Side-chain recognition between a minibinder and a DUF4286 protein

The target is a DUF4286 domain-containing protein from Xanthomonadales: MSAGVVYEVNLDLDAAIADDYRAWLGPHTREILALPGFLEARIHTQLDPPAEPGRVRLSVRYRLDRQESLDAYVRDHAPRMRADAVARFGDRFSATRRVLRED

The starting design is a 74-residue minibinder: NLSRAEREAIFRRESIIEKEALIRELAKINAAIDEATKGGDSALRFRLHERVADAVEKIQKKKARELREKYLDQ

Predicted complex (target, then binder):
């Protein structure tokens, strides 16, 4: 029985770039959704705990059909996708990531 | 004497060049990981690819800070 997975990206943004980041993030997540095994993406603004002053926190949750699809994403695409953000926003953001199994 | 807009354009172009160079080197590292873990532990292969992607992101952020200091902060 193959279980779905959730790939969670938690973002801490300099508030000064938050609007630009949100505008870029929509097309960026749609590009990722076109990759094999990605079923949906949802963008959330973190409400609690609140972001520190001058910061905005977002979470992007990608749902995938199986672990093997996420493995392929990390091997073949993640470095380029992460690099696209750095090329645009430099060090004005940070990201943490975790992988969850759907039960 | 370059304008702010000209310095920003150079910063973005140089950032893209750095990204593409790192991605080319990354392809070699990922191929080595695939070979070293061939027929073996797929969870280890995932973790190694994730750590390489994370390391590349950190390197790019350092380079982006250096480029910003060079063209935008001075």
């Amino acid at each position: 029985m193959s279980a779905g997975v959730v790939y969670e990206v938690n973002l801490d943004l300099d508030a000064a770039i938050a609007d630009d980041y949100r505008a870029w993030l929509g097309p960026h997540t749609r590009e990722i959704l076109a990759l094999p095994g990605f079923l949906e993406a949802r963008i959330h603004t973190q409400l609690d705990p609140p972001a520190e002053p001058g910061r905005v926190r977002l979470s992007v949750r990608y749902r995938l059909d199986r672990q093997e699809s996420l493995d392929a994403y990390v091997r073949d695409h993640a470095p380029r996708m992460r690099a696209d953000a750095v090329a645009r926003f430099g060090d004005r953001f940070s990201a943490t990531r975790r992988v969850l199994r759907e039960d | 004497n370059l304008s702010r807009a000209e310095r920003e354009a150079i910063f973005r172009r140089e950032s893209i060049i750095e990204k593409e160079a790192l991605i080319r080197e990354l392809a070699k590292i990922n191929a080595a990981i695939d070979e070293a873990t061939k027929g073996g532990d797929s969870a280890l292969r995932f973790r190694l690819h994730e750590r390489v992607a994370d390391a590349v992101e950190k390197i790019q952020k350092k380079k982006a800070r250096e480029l910003r200091e060079k063209y935008l902060d001075q």

The site combines a helical stretch of the target, from Gln67 to Ala87, with a loop bearing Gly90 and Asp91 and strand residues that include Tyr7, Phe93, Arg97 and Val99. Its nonpolar surface, including Val74, Ala78, Pro79, Ala83 and Val86, is interspersed with the positive charges of Arg75, Arg80 and Arg82. The binder meets it with two helices.

All structures, and all verdicts on whether a mutation strengthens, weakens or maintains binding, come from computation rather than measurement. Each trial makes one mutation in the binder and is compared with the parent sequence, meaning the best design up to that point.

1. Gln60 to Leu changes a residue of the binder's second helix that lies against the target's Ala83 and Val86. The modelled interface improves greatly, and Leu60 enters the parent sequence. Leucine touches the same two residues, and probably suits their nonpolar side chains better than an amide does. Elsewhere, the binder's Glu20 and Asp34 gain salt bridges to the target's Arg80 and Arg75, respectively, and its Arg68 no longer sits near the like charge of target Arg92.

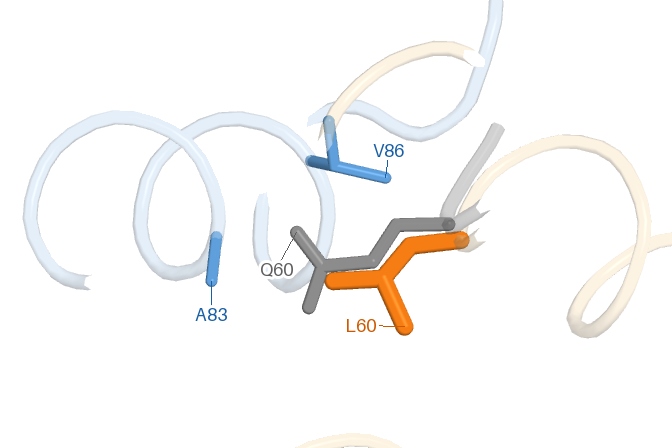
Gln60 to Leu, with the old side chain in gray, the new one in orange, and the target's Ala83 and Val86 in blue. Throughout, dashed lines are the polar contacts of just the one model drawn; the text goes by what most predictions agree on, which may be fewer bonds.

2. Glu57 to Gln neutralizes a second-helix residue that rests on the target's Arg82 and Val86 and forms a salt bridge with Arg97. The mutation is predicted to impair binding and is set aside. Glutamine keeps the packing and makes a hydrogen bond to Arg97. For a side chain of this length, a neutral bond may be a poor substitute for the charged pair.

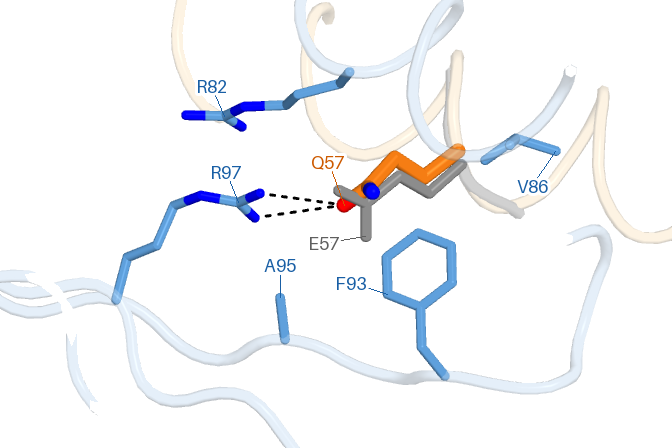
Glu57 to Gln, shown with the target's Arg82, Val86 and Arg97.

3. Glu57 to Trp puts an aromatic ring system in place of the same carboxylate, the partner of target Arg97. This variant underperforms badly in silico. Tryptophan touches the target's Arg82, Val86 and Phe93, but the salt bridge disappears, as does the distant one between binder Asp34 and target Arg75. The bulky indole may shift how the whole binder is seated.

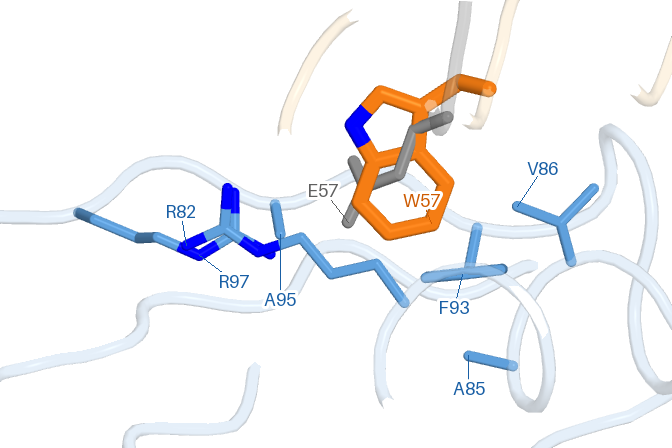
Glu57 to Trp, among the target's Arg82, Val86, Phe93 and Arg97.

4. Glu57 to Thr shortens the side chain that spans the target's Arg82, Val86 and Arg97. Predicted binding is essentially unchanged, and the parent sequence keeps glutamate. Threonine reaches only Val86, while binder Glu50 gains a hydrogen bond to target Tyr7 and contact with Val74. The salt bridge thus appears dispensable when the replacement is small, perhaps helped by those new contacts.

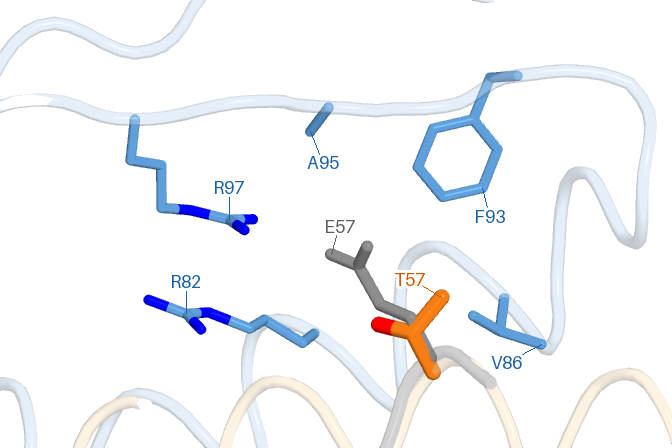
Glu57 to Thr, beside the target's Arg82, Val86 and Arg97.

5. Lys19 to His alters a first-helix residue that touches the target's Ala83 and pairs with Asp84, while lying near the like charge of Arg80. The modelled interface deteriorates. Histidine contacts Ala83 and Ala87 and hydrogen-bonds to the Ala83 backbone. Neither this nor relief from Arg80 seems to repay the lost salt bridge.

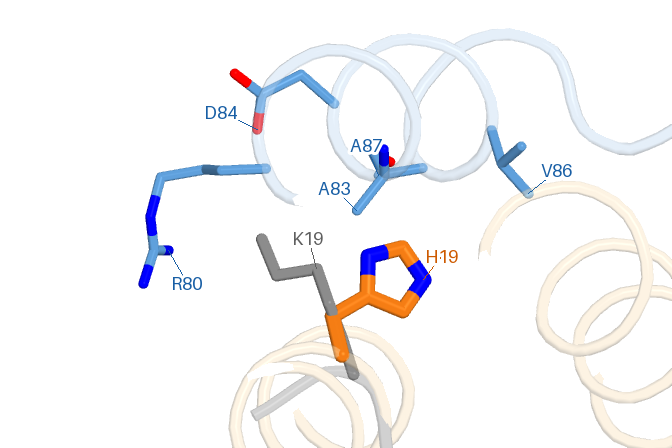
Lys19 to His, with the target's Arg80, Ala83, Asp84 and Ala87.

6. Asp54 to Ile replaces a second-helix acid that forms a salt bridge with target Arg97. The change is predicted to destabilize the complex severely. Isoleucine only grazes target Arg82, and the binder's Asp34 and Val56 lose packing contacts. A likely reason is that a hydrocarbon offers the nearby arginines no countercharge and finds little surface to cover.

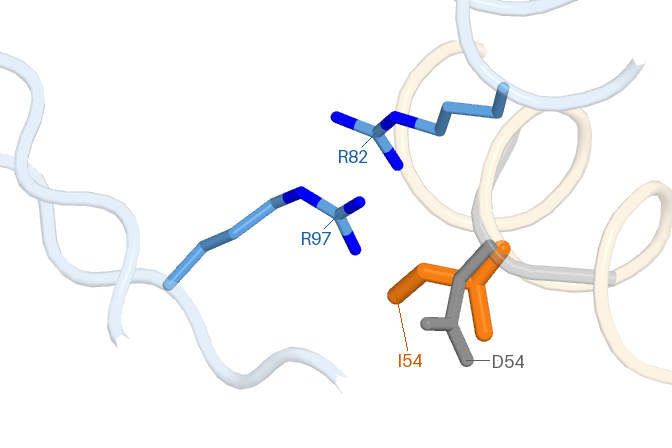
Asp54 to Ile, near the target's Arg82 and Arg97.

7. Ile23 to Asp places a charge where the first helix leans on the target's Pro79 and Arg80. Predicted binding falls sharply. Aspartate makes no lasting contact with the target, and the salt bridges from binder Glu20 to Arg80 and from binder Asp54 to Arg97 are lost. Despite the neighbouring arginine, this position seems to call for nonpolar packing.

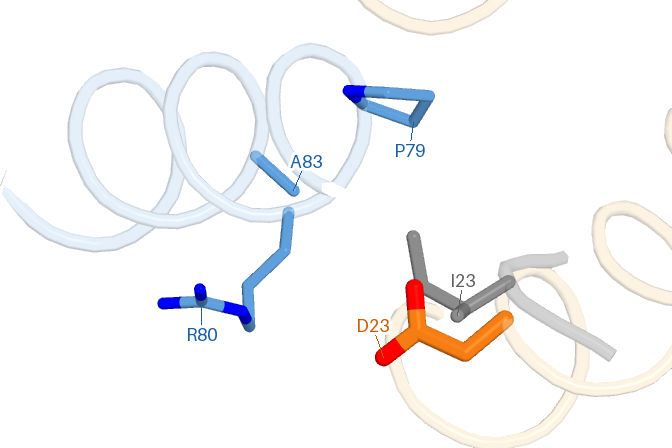
Ile23 to Asp, opposite the target's Pro79, Arg80 and Ala83.

8. Lys61 to Leu concerns a second-helix residue that runs along the target's Val86, Gly90 and Asp91 and hydrogen-bonds to the backbone of Phe93. The variant underperforms the parent sequence in silico. Leucine still touches Val86 and Asp91, but its side chain cannot donate a hydrogen bond, which plausibly accounts for the decline. The salt bridge from binder Asp54 to target Arg97 also goes.

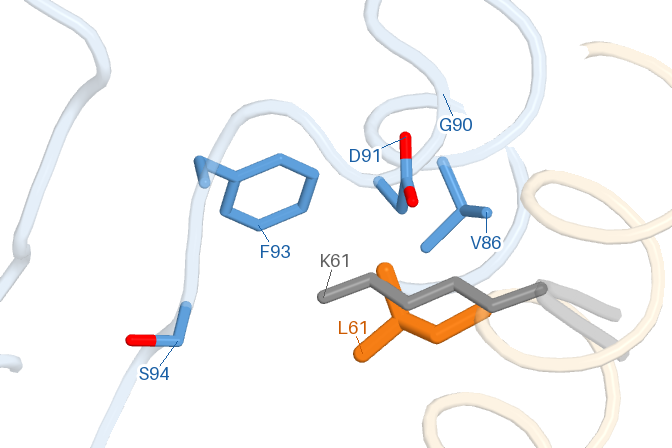
Lys61 to Leu, with the target's Val86, Gly90, Asp91 and Phe93.

9. Ala53 to Asp exchanges a second-helix methyl group that sits against the target's Ala78, Pro79 and Arg82. The mutation is predicted to impair binding drastically. The binder can no longer be placed on the target with confidence, so no new contacts can be described. A carboxylate may be too large for this space, and too costly to strip of water.

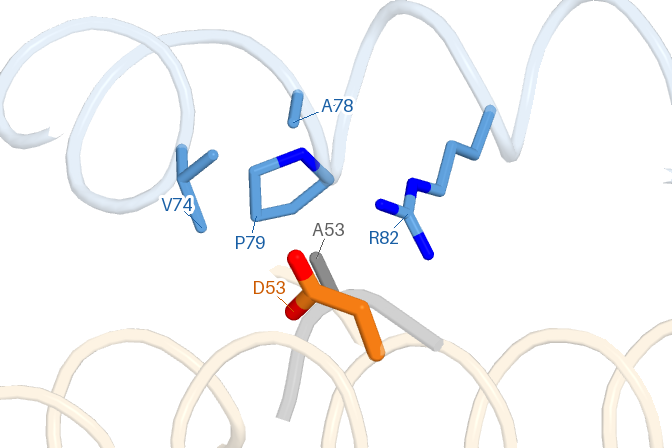
Ala53 to Asp, shown with the target's Ala78, Pro79 and Arg82.

10. Ala64 to Val enlarges a residue farther along the second helix that has no consistent target contact in the parent sequence. The variant outperforms its parent in silico, and Val64 is carried forward. Valine makes no consistent contact either, and binder Val56 loses its contact with target Arg82. The contacts do not explain the gain.

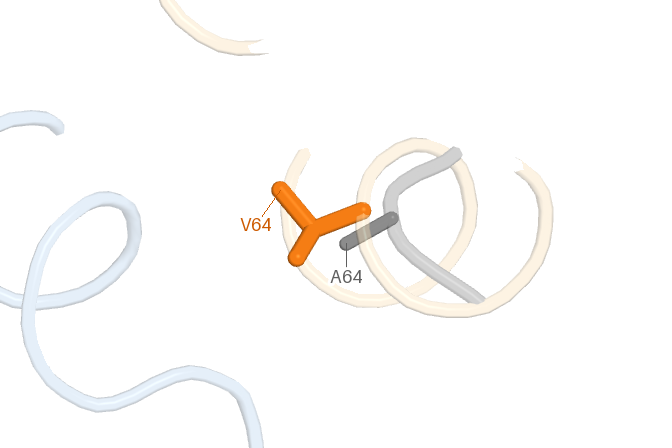
Ala64 to Val, with no target residue near enough to be drawn.

11. Leu26 to Ala trims a first-helix residue that does not reliably touch the target in the parent sequence. This is predicted to stabilize the complex, so Ala26 joins Leu60 and Val64. Alanine settles against target Pro79, although the binder's Val56 and Glu57 each give up a packing contact. The smaller side chain may let the helix fit more comfortably over the proline ring.

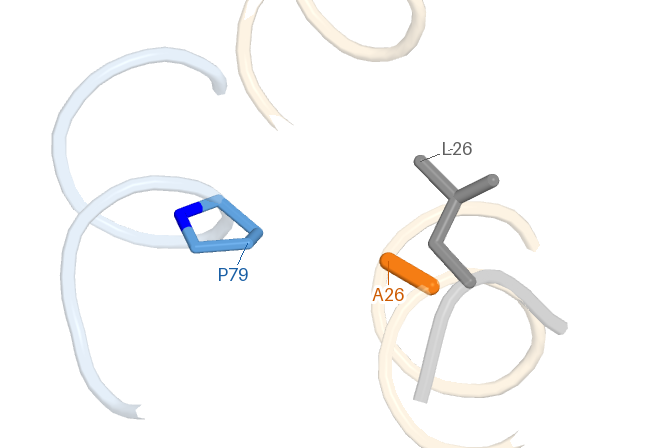
Leu26 to Ala, beside the target's Pro79.

12. Asn30 to Leu replaces a first-helix amide that hydrogen-bonds to the backbone of target Arg75. The modelled interface holds about level, and asparagine stays. Leucine lies against Arg75, while binder Ala26 loses touch with target Pro79. The new packing appears roughly to offset what is lost.

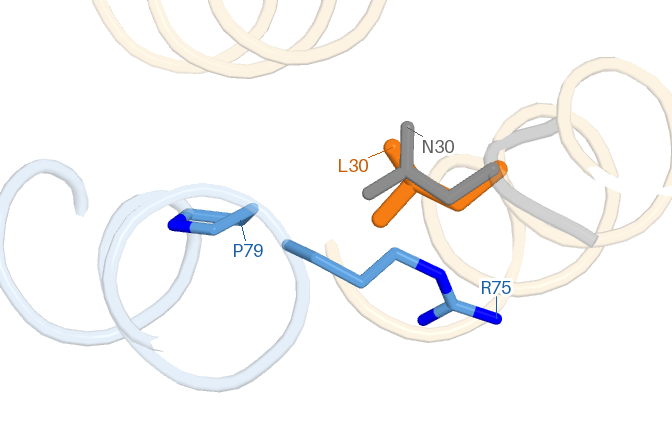
Asn30 to Leu, with the target's Arg75 and Pro79.

13. Ile23 to Val takes one carbon from a side chain that now contacts the target's Arg80 and Ala83. Little change in binding is predicted, and the mutation is not adopted. Valine keeps the Arg80 contact, and binder His49 gains one with target Val74. Set beside the aspartate result, this suggests that nonpolar character matters more here than exact size.

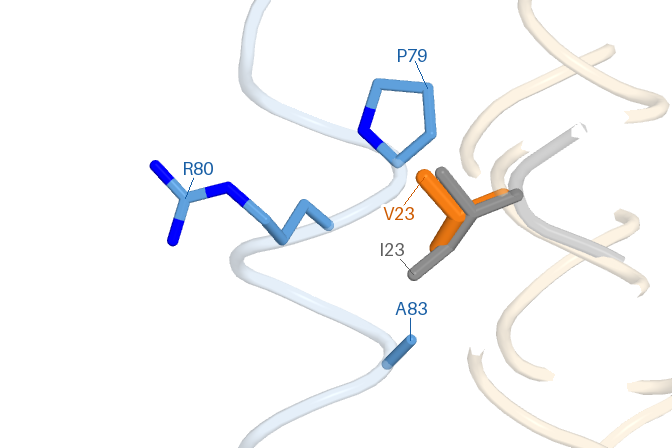
Ile23 to Val, opposite the target's Pro79, Arg80 and Ala83.

14. Glu50 to Gln neutralizes a second-helix residue that pairs with target Arg82. The variant matches the parent sequence in silico without replacing it. Glutamine hydrogen-bonds to Arg82 and touches Val74, while binder Asp54 takes up a salt bridge with Arg82. That neighbouring acid may cover for the missing charge.

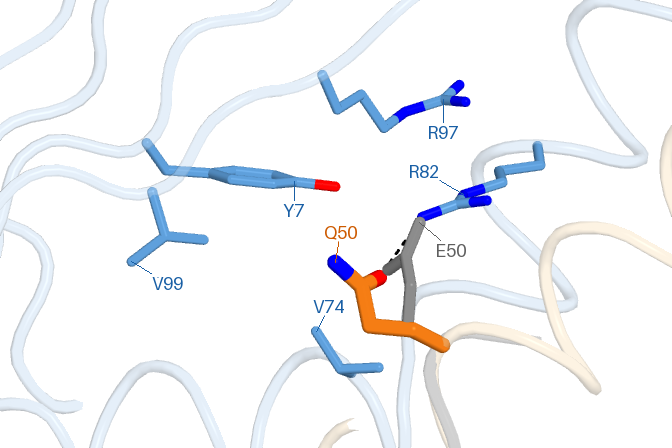
Glu50 to Gln, among the target's Tyr7, Val74, Arg82 and Arg97.

15. His49 to Trp enlarges a second-helix ring that rests on target Arg75. The predicted stability of the complex stays about the same, and histidine is retained. Tryptophan spreads across the target's Asp71, Val74 and Arg75. There seems to be room for a large ring here, though the wider contact brings no evident benefit.

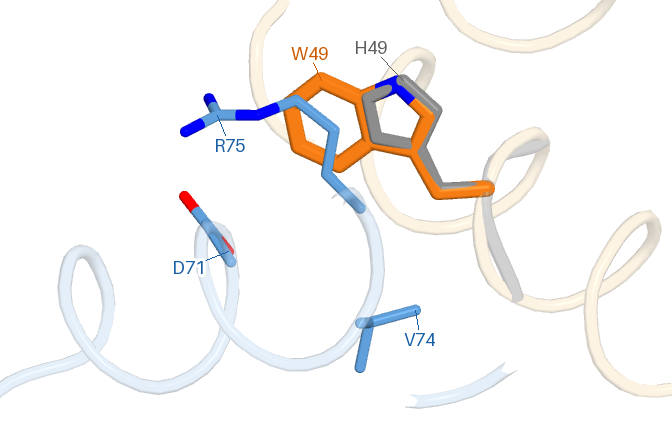
His49 to Trp, with the target's Asp71, Val74 and Arg75.

16. Ala53 to Gln puts a longer, neutral side chain where alanine meets the target's Ala78, Pro79 and Arg82. The modelled interface deteriorates markedly. Glutamine touches the same three residues, but binder Ala26 leaves Pro79 and binder Asn30 loses its hydrogen bond to the Arg75 backbone. Since aspartate also fares badly, added polar bulk probably wedges the partners apart, with or without a charge.

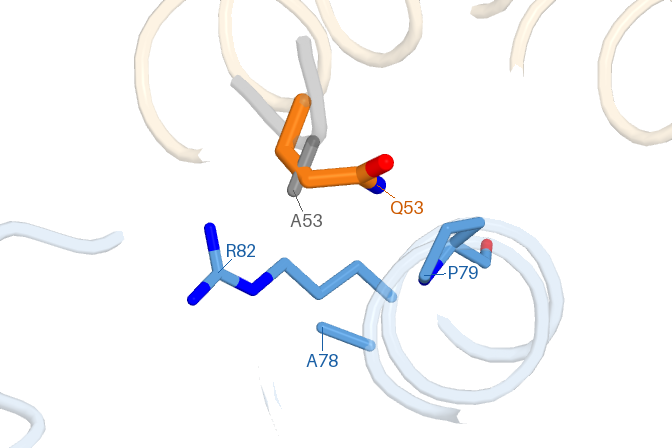
Ala53 to Gln, against the target's Ala78, Pro79 and Arg82.

17. Glu57 to Asp shortens the acid that now touches the target's Val86 and pairs with Arg97. Binding is predicted to be largely preserved, and the parent sequence stands. Aspartate keeps the Val86 contact without the salt bridge, as threonine does, again suggesting that a short side chain here can do without that pairing.

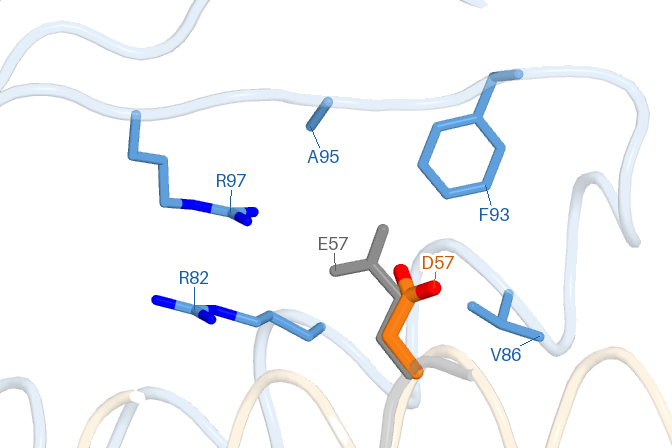
Glu57 to Asp, beside the target's Arg82, Val86 and Arg97.

The best design overall combines Leu26 to Ala, Gln60 to Leu and Ala64 to Val. It far outperforms the starting design in silico, and its interface is predicted with confidence.

Its sequence is: NLSRAEREAIFRRESIIEKEALIREAAKINAAIDEATKGGDSALRFRLHERVADAVEKILKKKVRELREKYLDQ

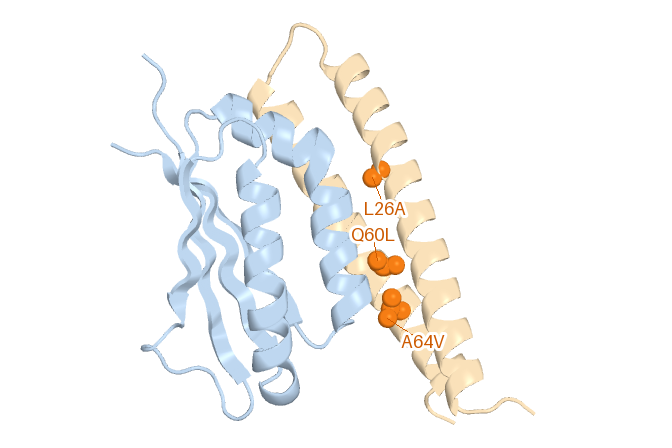
The final complex, with the target in pale blue, the binder in pale orange and the side chains that differ from the start as orange spheres.

Against this target, the predictions favor a closely fitted nonpolar centre. On the binder, that means leucine at 60 over the target's Ala83 and Val86, isoleucine or valine at 23 against Arg80, and alanine at 26 and 53 around Pro79. Valine at 64 is preferred to alanine for reasons the contacts leave open. Binder Phe46 covers the target's Leu70, Asp71, Val74 and Val99, although no trial tests it.

Around this centre, the predictions favor binder Lys19 facing target Asp84, binder Lys61 reaching the Phe93 backbone, and binder Asp54 near the target's Arg82 and Arg97, even though its salt bridge comes and goes and is absent from the final model. Binder position 57 accepts glutamate, aspartate or threonine, and positions 30, 49 and 50 each tolerate the one alternative tried. The changes to avoid, on these predictions, are larger polar residues at 53, an acid at 23, glutamine or tryptophan at 57, histidine at 19, and hydrocarbon side chains at 54 or 61.